Biochemist: The target is a thiol-disulfide isomerase or thioredoxin from Chitinophaga. The site mixes exposed aromatic and aliphatic side chains with charged groups and loop backbone. How does a small helical binder cover the greasy parts without leaving the polar ones unpaired?

The target sequence is: MKKILLTGVVIIALAQILSAQKLYSFLDNGEPVNKYPAVTWLKESGITKFEQDKIYVIELWATWCKPCIKSMPHMSELATKFKGKITFISQGVWESDTAKVRQFITDHAAFFTNSMVAFDGGKDKADFDRNWLKPSGTIGIPRTFLIRNNKIAWITDPFVLTDEHLQMLVEGKLTAETAKAIVQKNKQ

The 63-residue starting binder is: MTLSEAIEELYDAGYELQREEGAYIFGIEDKEELMEKLKDDNPAYQRFREPLENYFEAYRAAQ

The predicted pose of the binder on its target:
């Protein structure tokens, strides 16, 4: 296996590279969004696009994803707290068995009370795979997208996300930088 | 390889890692932390390492 070698240390440039390096993304913090990919909507009428004056939280999950399931009570509590202020979308991904997904939602109905629910139709087959997962650099789940003013405000996960973050999102004050500041404050 | 091809390979590797190992790596946003985790001799992590290195090379070439 051939390694890419760094042939020297430029202190300022290296620090910027280490702190800013992303895996890849065309859908990243601060990037515009418009269309919601074509998906199967399971509980309520869905959306085909984001609206300028609405705020969204999109949570990626799958029936086989243990950490996703572990986080559902927390995400459900956030959805309840911000009902009427934030549109929560529970977006099933990497799922090809519609009946299994529908049964999971029935069996866990309490976690989906205050969210829209969708399912993508399976890896490599879904519009969501091509138009969201790959462009956003998603290589694992759960993953959480916070959207305001047709822009991605912050990409995170349910183990990091707090009600304080969502309050700042509602107030139009949440950026990747301010979100990370809250994370650092909460660690101390 | 092209950036598009590298993205496809990295995406596939991430999916396989999570399905096979149940690993939770996507919450690691720090490149150095991620690369340190991938030094483990676990075969699934080793399969993920090469797509990741190819991605960084393709990304730099595309800038």
């Amino acid at each position: 296996m051939k390694k890419i070698l760094l042939t020297g240390v430029v202190i300022i440039a290296l620090a910027q590279i280490l702190s800013a390096q992303k895996l890849y993304s065309f859908l990243d913090n601060g990037e515009p969004v418009n269309k919601y990919p074509a998906v199967t909507w399971l509980k309520e009428s869905g959306i085909t696009k984001f609206e300028q004056d609405k705020i969204y939280v999109i949570e990626l999950w799958a029936t086989w994803c243990k950490p996703c399931i572990k986080s559902m009570p927390h995400m459900s509590e956030l959805a309840t707290k911000f009902k009427g202020k934030i549109t929560f979308i529970s977006q099933g991904v990497w799922e090809s068995d519609t009946a299994k997904v529908r049964q999971f939602i029935t069996d866990h109905a309490a976690f989906f009370t205050n969210s829209m629910v969708a399912f993508d139709g399976g890896k490599d087959k879904a519009d969501f795979d091509r138009n969201w997962l790959k462009p956003s650099g998603t290589i694992g789940i759960p993953r959480t997208f916070l959207i305001r003013n047709n822009k991605i405000a912050w990409i995170t996960d349910p183990f990091v996300l707090t009600d304080e973050h969502l309050q700042m999102l509602v107030e139009g004050k949440l950026t990747a930088e301010t979100a990370k500041a809250i994370v650092q404050k909460n660690k101390q | 390889m092209t950036l598009s091809e590298a993205i496809e390979e990295l995406y596939d590797a991430g999916y396989e890692l999570q399905r096979e190992e149940g690993a939770y790596i996507f919450g690691i946003e720090d490149k150095e932390e991620l690369m340190e985790k991938l030094k483990d001799d676990n075969p699934a992590y080793q399969r993920f390492r090469e797509p990741l290195e190819n991605y960084f090379e393709a990304y730099r070439a595309a800038q």

Structural biologist: We can compare designs, each against the best so far, which I call the reference. Every structure and outcome here is computed, and no binding has been measured.

Biochemist: What happens with I7F and Q18N in the binder's helix 1, plus Y55F in helix 3?

Structural biologist: Predicted affinity increases, and this design becomes the reference. F7 keeps the isoleucine's contact with target Y24 and also reaches K134, G137 and I139. The shorter N18 retains target W64 and a hydrogen bond to the I141 backbone, adding another to the I139 backbone and packing against W94 and G140. F55 gives up hydrogen bonds to the backbone of target L23 and Y24, but still rests on both and adds A20. Broader packing and better backbone pairing plausibly help, though the pose shifts and no substitution is isolated.

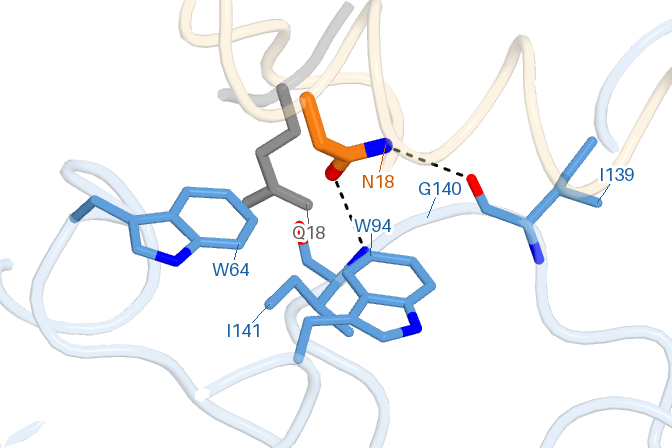
Q18N near target W64, W94 and I139 to I141, with the old side chain gray, the new one orange and target residues blue. Only one of the repeated predictions is pictured each time, with dashes for its possible hydrogen bonds; the text follows the consensus of the predictions, so the two can differ.

Biochemist: What about Y15F in helix 1, F26L in the following loop and L52G in helix 3?

Structural biologist: They are predicted to destabilize the complex severely, and no reliable pose emerges. In the reference, Y15 lies against target W94 and K123, F26 against L18 and G140, while L52 only grazes the target. Glycine could loosen helix 3, but that is an inference.

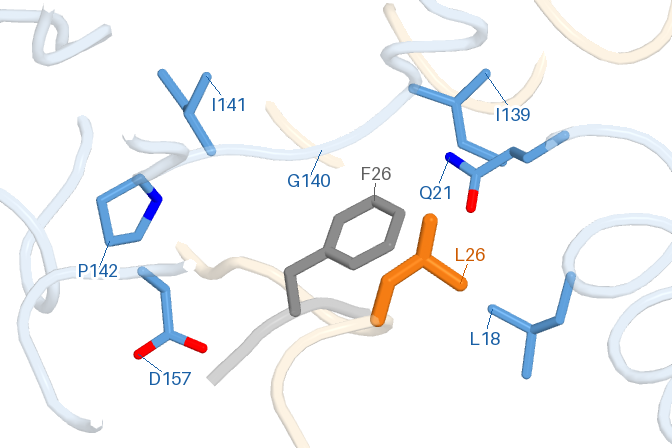
F26L beside target L18, G140 and P142.

Biochemist: And F7L, with E29D in the loop and Y45H in helix 3?

Structural biologist: The modelled interaction gets much weaker. L7 holds none of the phenylalanine's contacts. Binder E29 had a salt bridge to target K70, whereas D29 lies against target Y24 in a shifted pose. Position 45 contributes little contact either way, so the lost ring and ion pair are the likelier causes.

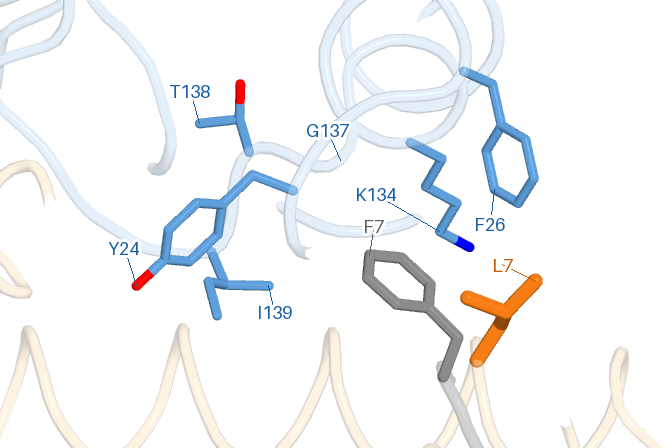
F7L with target Y24, K134, G137 and I139.

Biochemist: How do F26V, E29F and F55V fare?

Structural biologist: Predicted affinity falls sharply. V26 trades target L18 and G140 for P142, and F29 exchanges the K70 salt bridge for packing on L18, Q21 and I139. V55 only brushes the target, and binder F7 slips off K134 and G137. The new hydrophobic contacts apparently cannot replace the old ones.

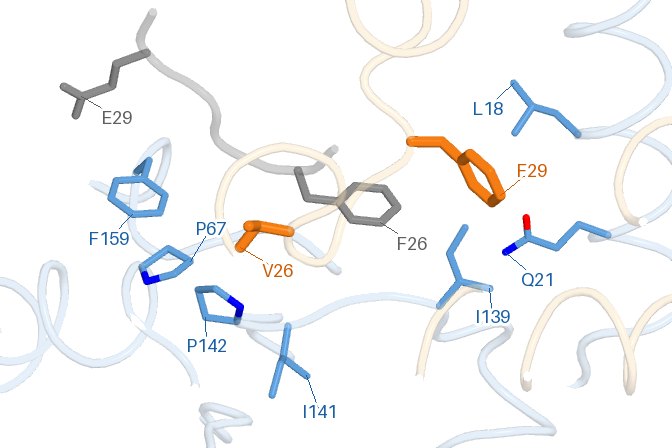
F26V and E29F among target L18, Q21, I139 and P142.

Biochemist: Suppose the binder takes Y24L in its loop, with F48I and F56S in helix 3.

Structural biologist: That is far inferior by the score, with no trustworthy placement. Three rings go at once: binder Y24 from target K66 and P67, F48 from I17 and I139, and F56 from Q16, A20 and L23. Smaller side chains probably cover these surfaces poorly.

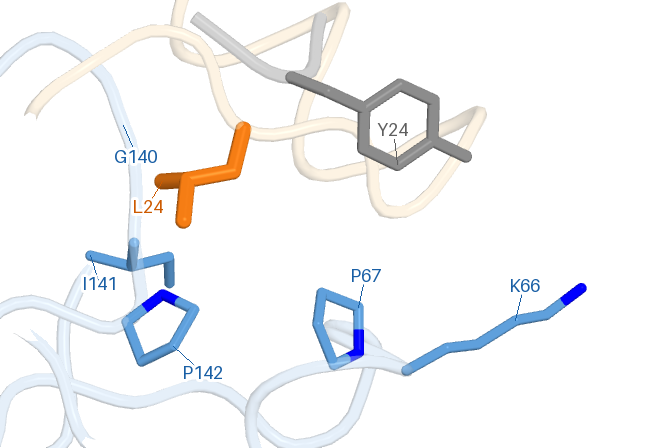
Binder Y24L near target K66 and P67.

Biochemist: What do Y11V, D12N and Y15W do, all in helix 1?

Structural biologist: They are predicted to weaken binding greatly, and the pose becomes uncertain. Binder Y11 hydrogen-bonds to target W94 and D129 while packing on W94, K123, L133 and K134. Valine has neither that reach nor a hydroxyl. N12 lacks the charge that paired with target K123, and W15 adds bulk where tyrosine met W94.

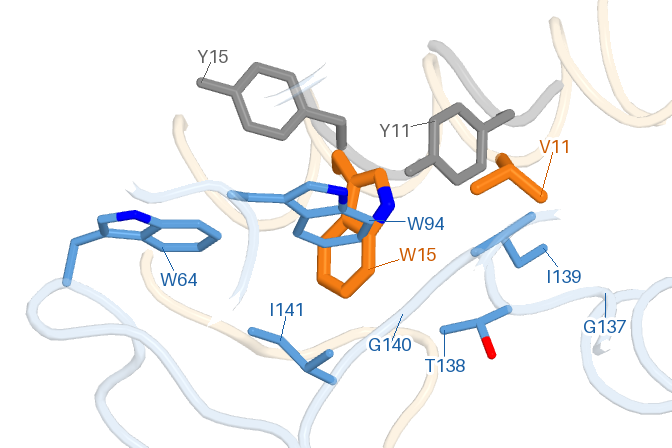
Y11V and Y15W near target W64, W94 and I139.

Biochemist: And F7V, N18H and F26M?

Structural biologist: The modelled interaction becomes far weaker, without a dependable pose. Valine cannot span the patch F7 covers, and methionine replaces the ring against target G140. Histidine may not reproduce the geometry that lets asparagine bond to the target's I139 and I141 backbone.

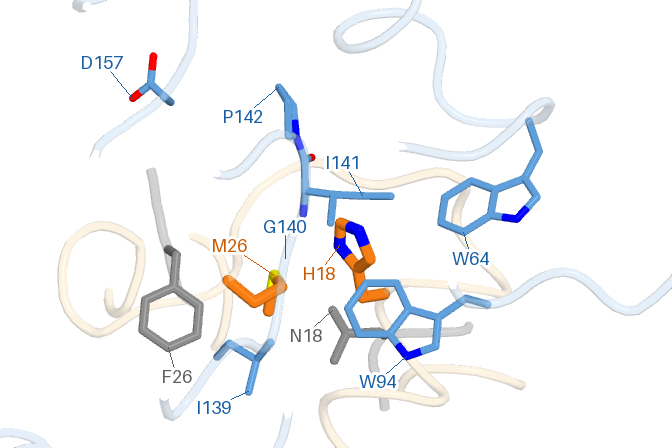
N18H and F26M with target W64, W94 and I139 to P142.

Biochemist: What about M35L in helix 2, with L52V and Y59K in helix 3?

Structural biologist: Predicted affinity is essentially unchanged, so the reference stays. M35 touched target L6 and V10, Y59 touched L23, and L52 was marginal. None of the replacements makes a lasting contact. As the pose shifts, binder I25 and I28 settle against target I139, which may compensate.

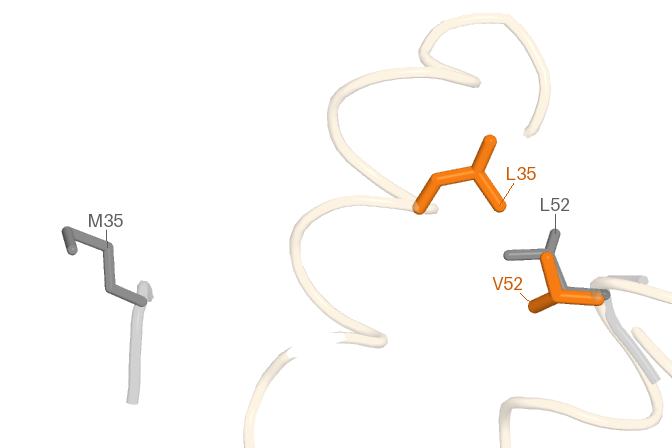
The binder substitutions M35L and L52V.

Biochemist: How about F26W and G27M in the loop, with K31L in helix 2?

Structural biologist: They are predicted to destabilize the complex. W26 keeps target G140 and swaps L18 for I139. M27 packs against P142 and F159, where glycine made little contact, and L31 has no stable partner. Binder L3 leaves target Y24, but the contacts do not clearly explain the decline.

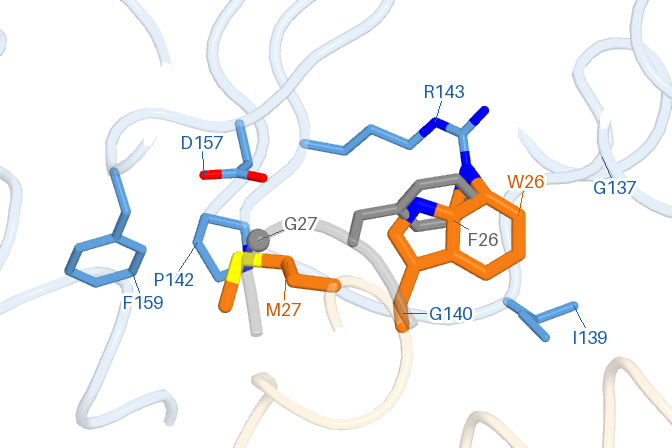
F26W and G27M beside target I139, G140, P142 and F159.

Biochemist: What follows from Y11V, F55V and F56Q together?

Structural biologist: Predicted affinity drops steeply, and the binder cannot be placed with confidence. The tyrosine's hydrogen bonds are impossible for valine, and both helix 3 rings that covered target A20 and L23 are removed. Either loss could matter.

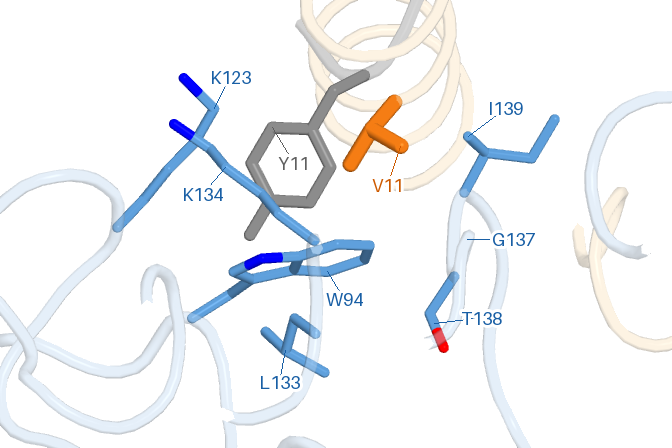
Y11V facing target W94, K123, L133 and K134.

Biochemist: And Y15K, F26P and Y59R?

Structural biologist: The design is about level by the score, and the reference stands. K15 keeps target W94 but loses K123, P26 only skims I139, and R59 lets go of L23. The salt bridge from binder D12 to target K123 also disappears, while binder I25 and I28 again move onto I139. So these three rings seem replaceable, at least when the loop finds other packing.

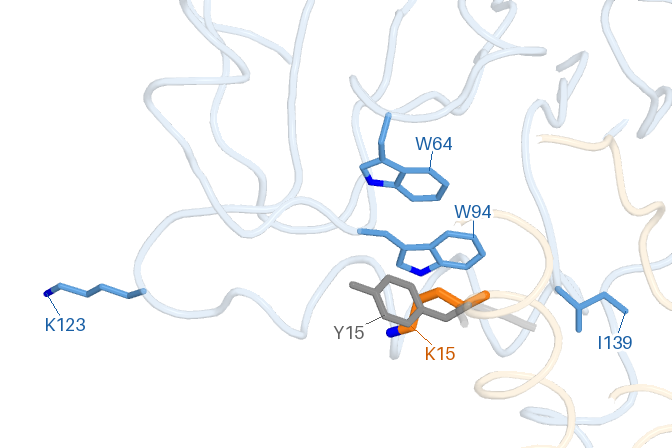
Y15K near target W64, W94 and K123.

Biochemist: What happens with Y15F, G27E and E29W?

Structural biologist: The modelled interaction gets weaker. F15 preserves the tyrosine's packing on target W94 and K123. E27 brings a charge against the nonpolar F159, and W29 gives up the K70 salt bridge for glancing contacts around D157. I suspect the loop substitutions, although the pose also moves.

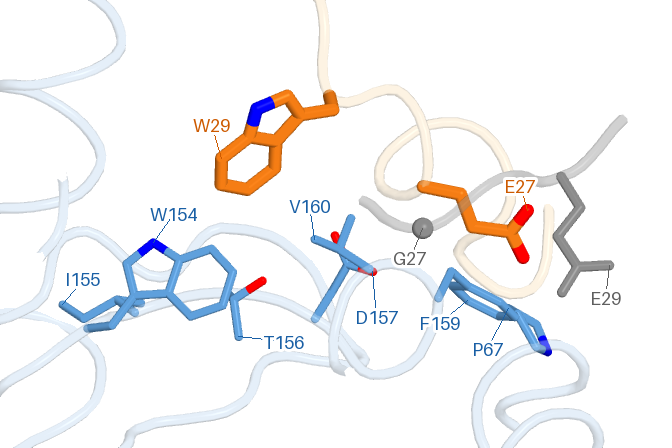
G27E and E29W near target T156, D157, F159 and V160.

Biochemist: How does the binder take I25F in the loop, L34I in helix 2 and F55Q in helix 3?

Structural biologist: These are predicted to weaken binding markedly. Positions 25 and 34 lose only faint contacts. Polar Q55, however, scarcely reaches target Y24, where phenylalanine covered A20, L23 and Y24. Binder F7 also loses that tyrosine, and binder E8 comes near the like-charged target D124. Lost hydrophobic cover is a plausible cause.

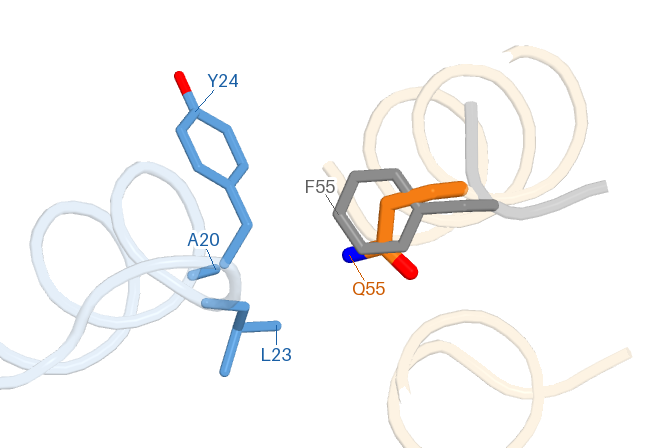
F55Q beside target A20, L23 and Y24.

Biochemist: And E8K in helix 1, with F55K and Y59F?

Structural biologist: The design is greatly inferior by the score and has no reliable pose. Binder E8 formed a salt bridge with target K134, which a lysine would be expected to repel. K55 puts a charge where a ring covered nonpolar surface. Y59F, at the contact with target L23, is chemically the mildest substitution.

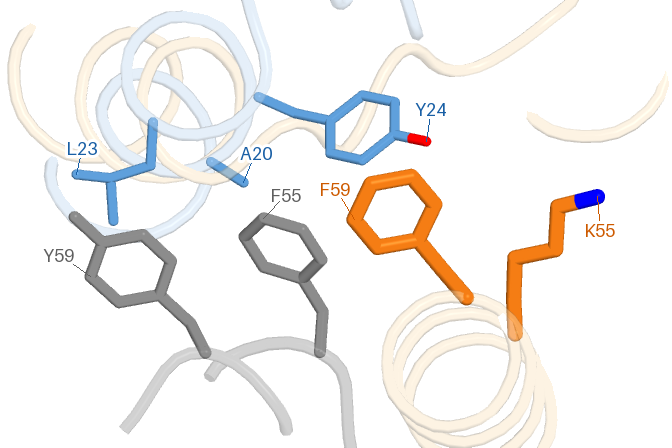
F55K and Y59F near target A20, L23 and Y24.

Biochemist: What about G14A and Y15R in helix 1, with P51A in helix 3?

Structural biologist: They are predicted to strengthen binding, and this becomes the reference. The methyl of A14 packs on target I139, which glycine hardly reached. R15 retains W94 and forms a salt bridge to D129, which the earlier lysine did not. Position 51 makes no consistent contact before or after, though both alanines may steady their helices. In the shifted pose, binder R19 hydrogen-bonds to target S96 and binder G22 pairs backbone to backbone with K66, while contacts with target K123 are lost. The credit cannot be divided.

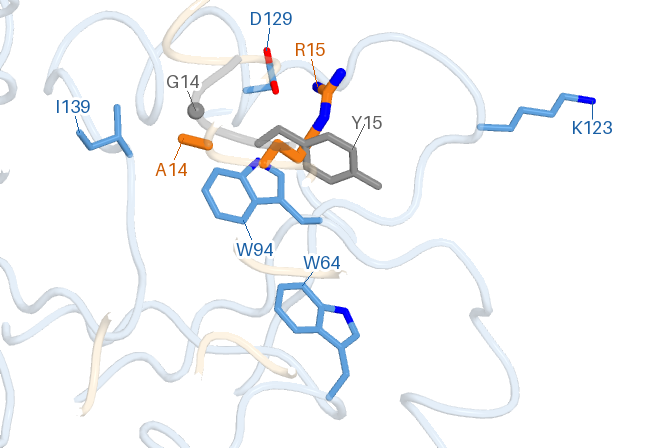
Y15R and G14A with target W94, K123, D129 and I139.

Biochemist: Which design is best overall?

Structural biologist: That one, carrying I7F, G14A, Q18N, Y15R, P51A and Y55F. It is far superior to the start by the score, and its interface is predicted with confidence.

Its sequence is: MTLSEAFEELYDAARELNREEGAYIFGIEDKEELMEKLKDDNPAYQRFREALENFFEAYRAAQ

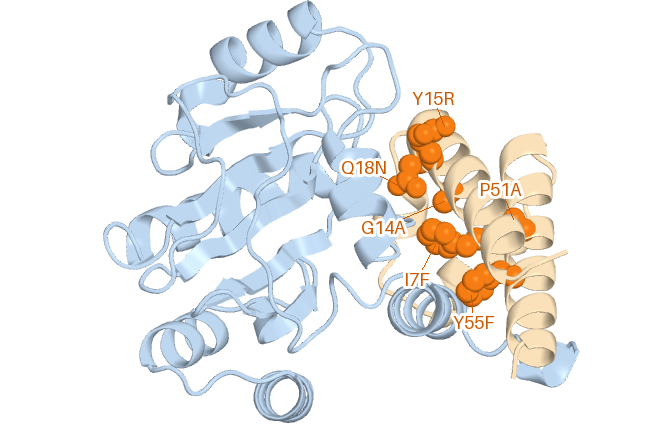
The final complex, with the target pale blue, the binder pale orange and side chains that differ from the start as orange spheres.

Biochemist: So what does this target want from a binder?

Structural biologist: The predictions favor a helix 1 that combines packing with well-placed polar groups. That means phenylalanine at 7 across target Y24, K134 and G137, glutamate at 8 for K134, and tyrosine at 11 bonding to W94 and D129. Alanine at 14 meets target I139, arginine at 15 pairs with D129, asparagine at 18 bonds to the loop backbone, and arginine at 19 reaches W64 and S96. In helix 3, they favor phenylalanines at 48, against I139, and at 55 and 56, against the target's hydrophobic N-terminal helix, although the exact partners there vary with the pose. Positions 35 and 59 look more tolerant.

The predictions argue against smaller aliphatic residues at 7 or 11, a positive charge at 8, small or polar residues at 55 and 56, and added bulk at 27 or 29. Because the substitutions come in groups, each of these preferences is an inference.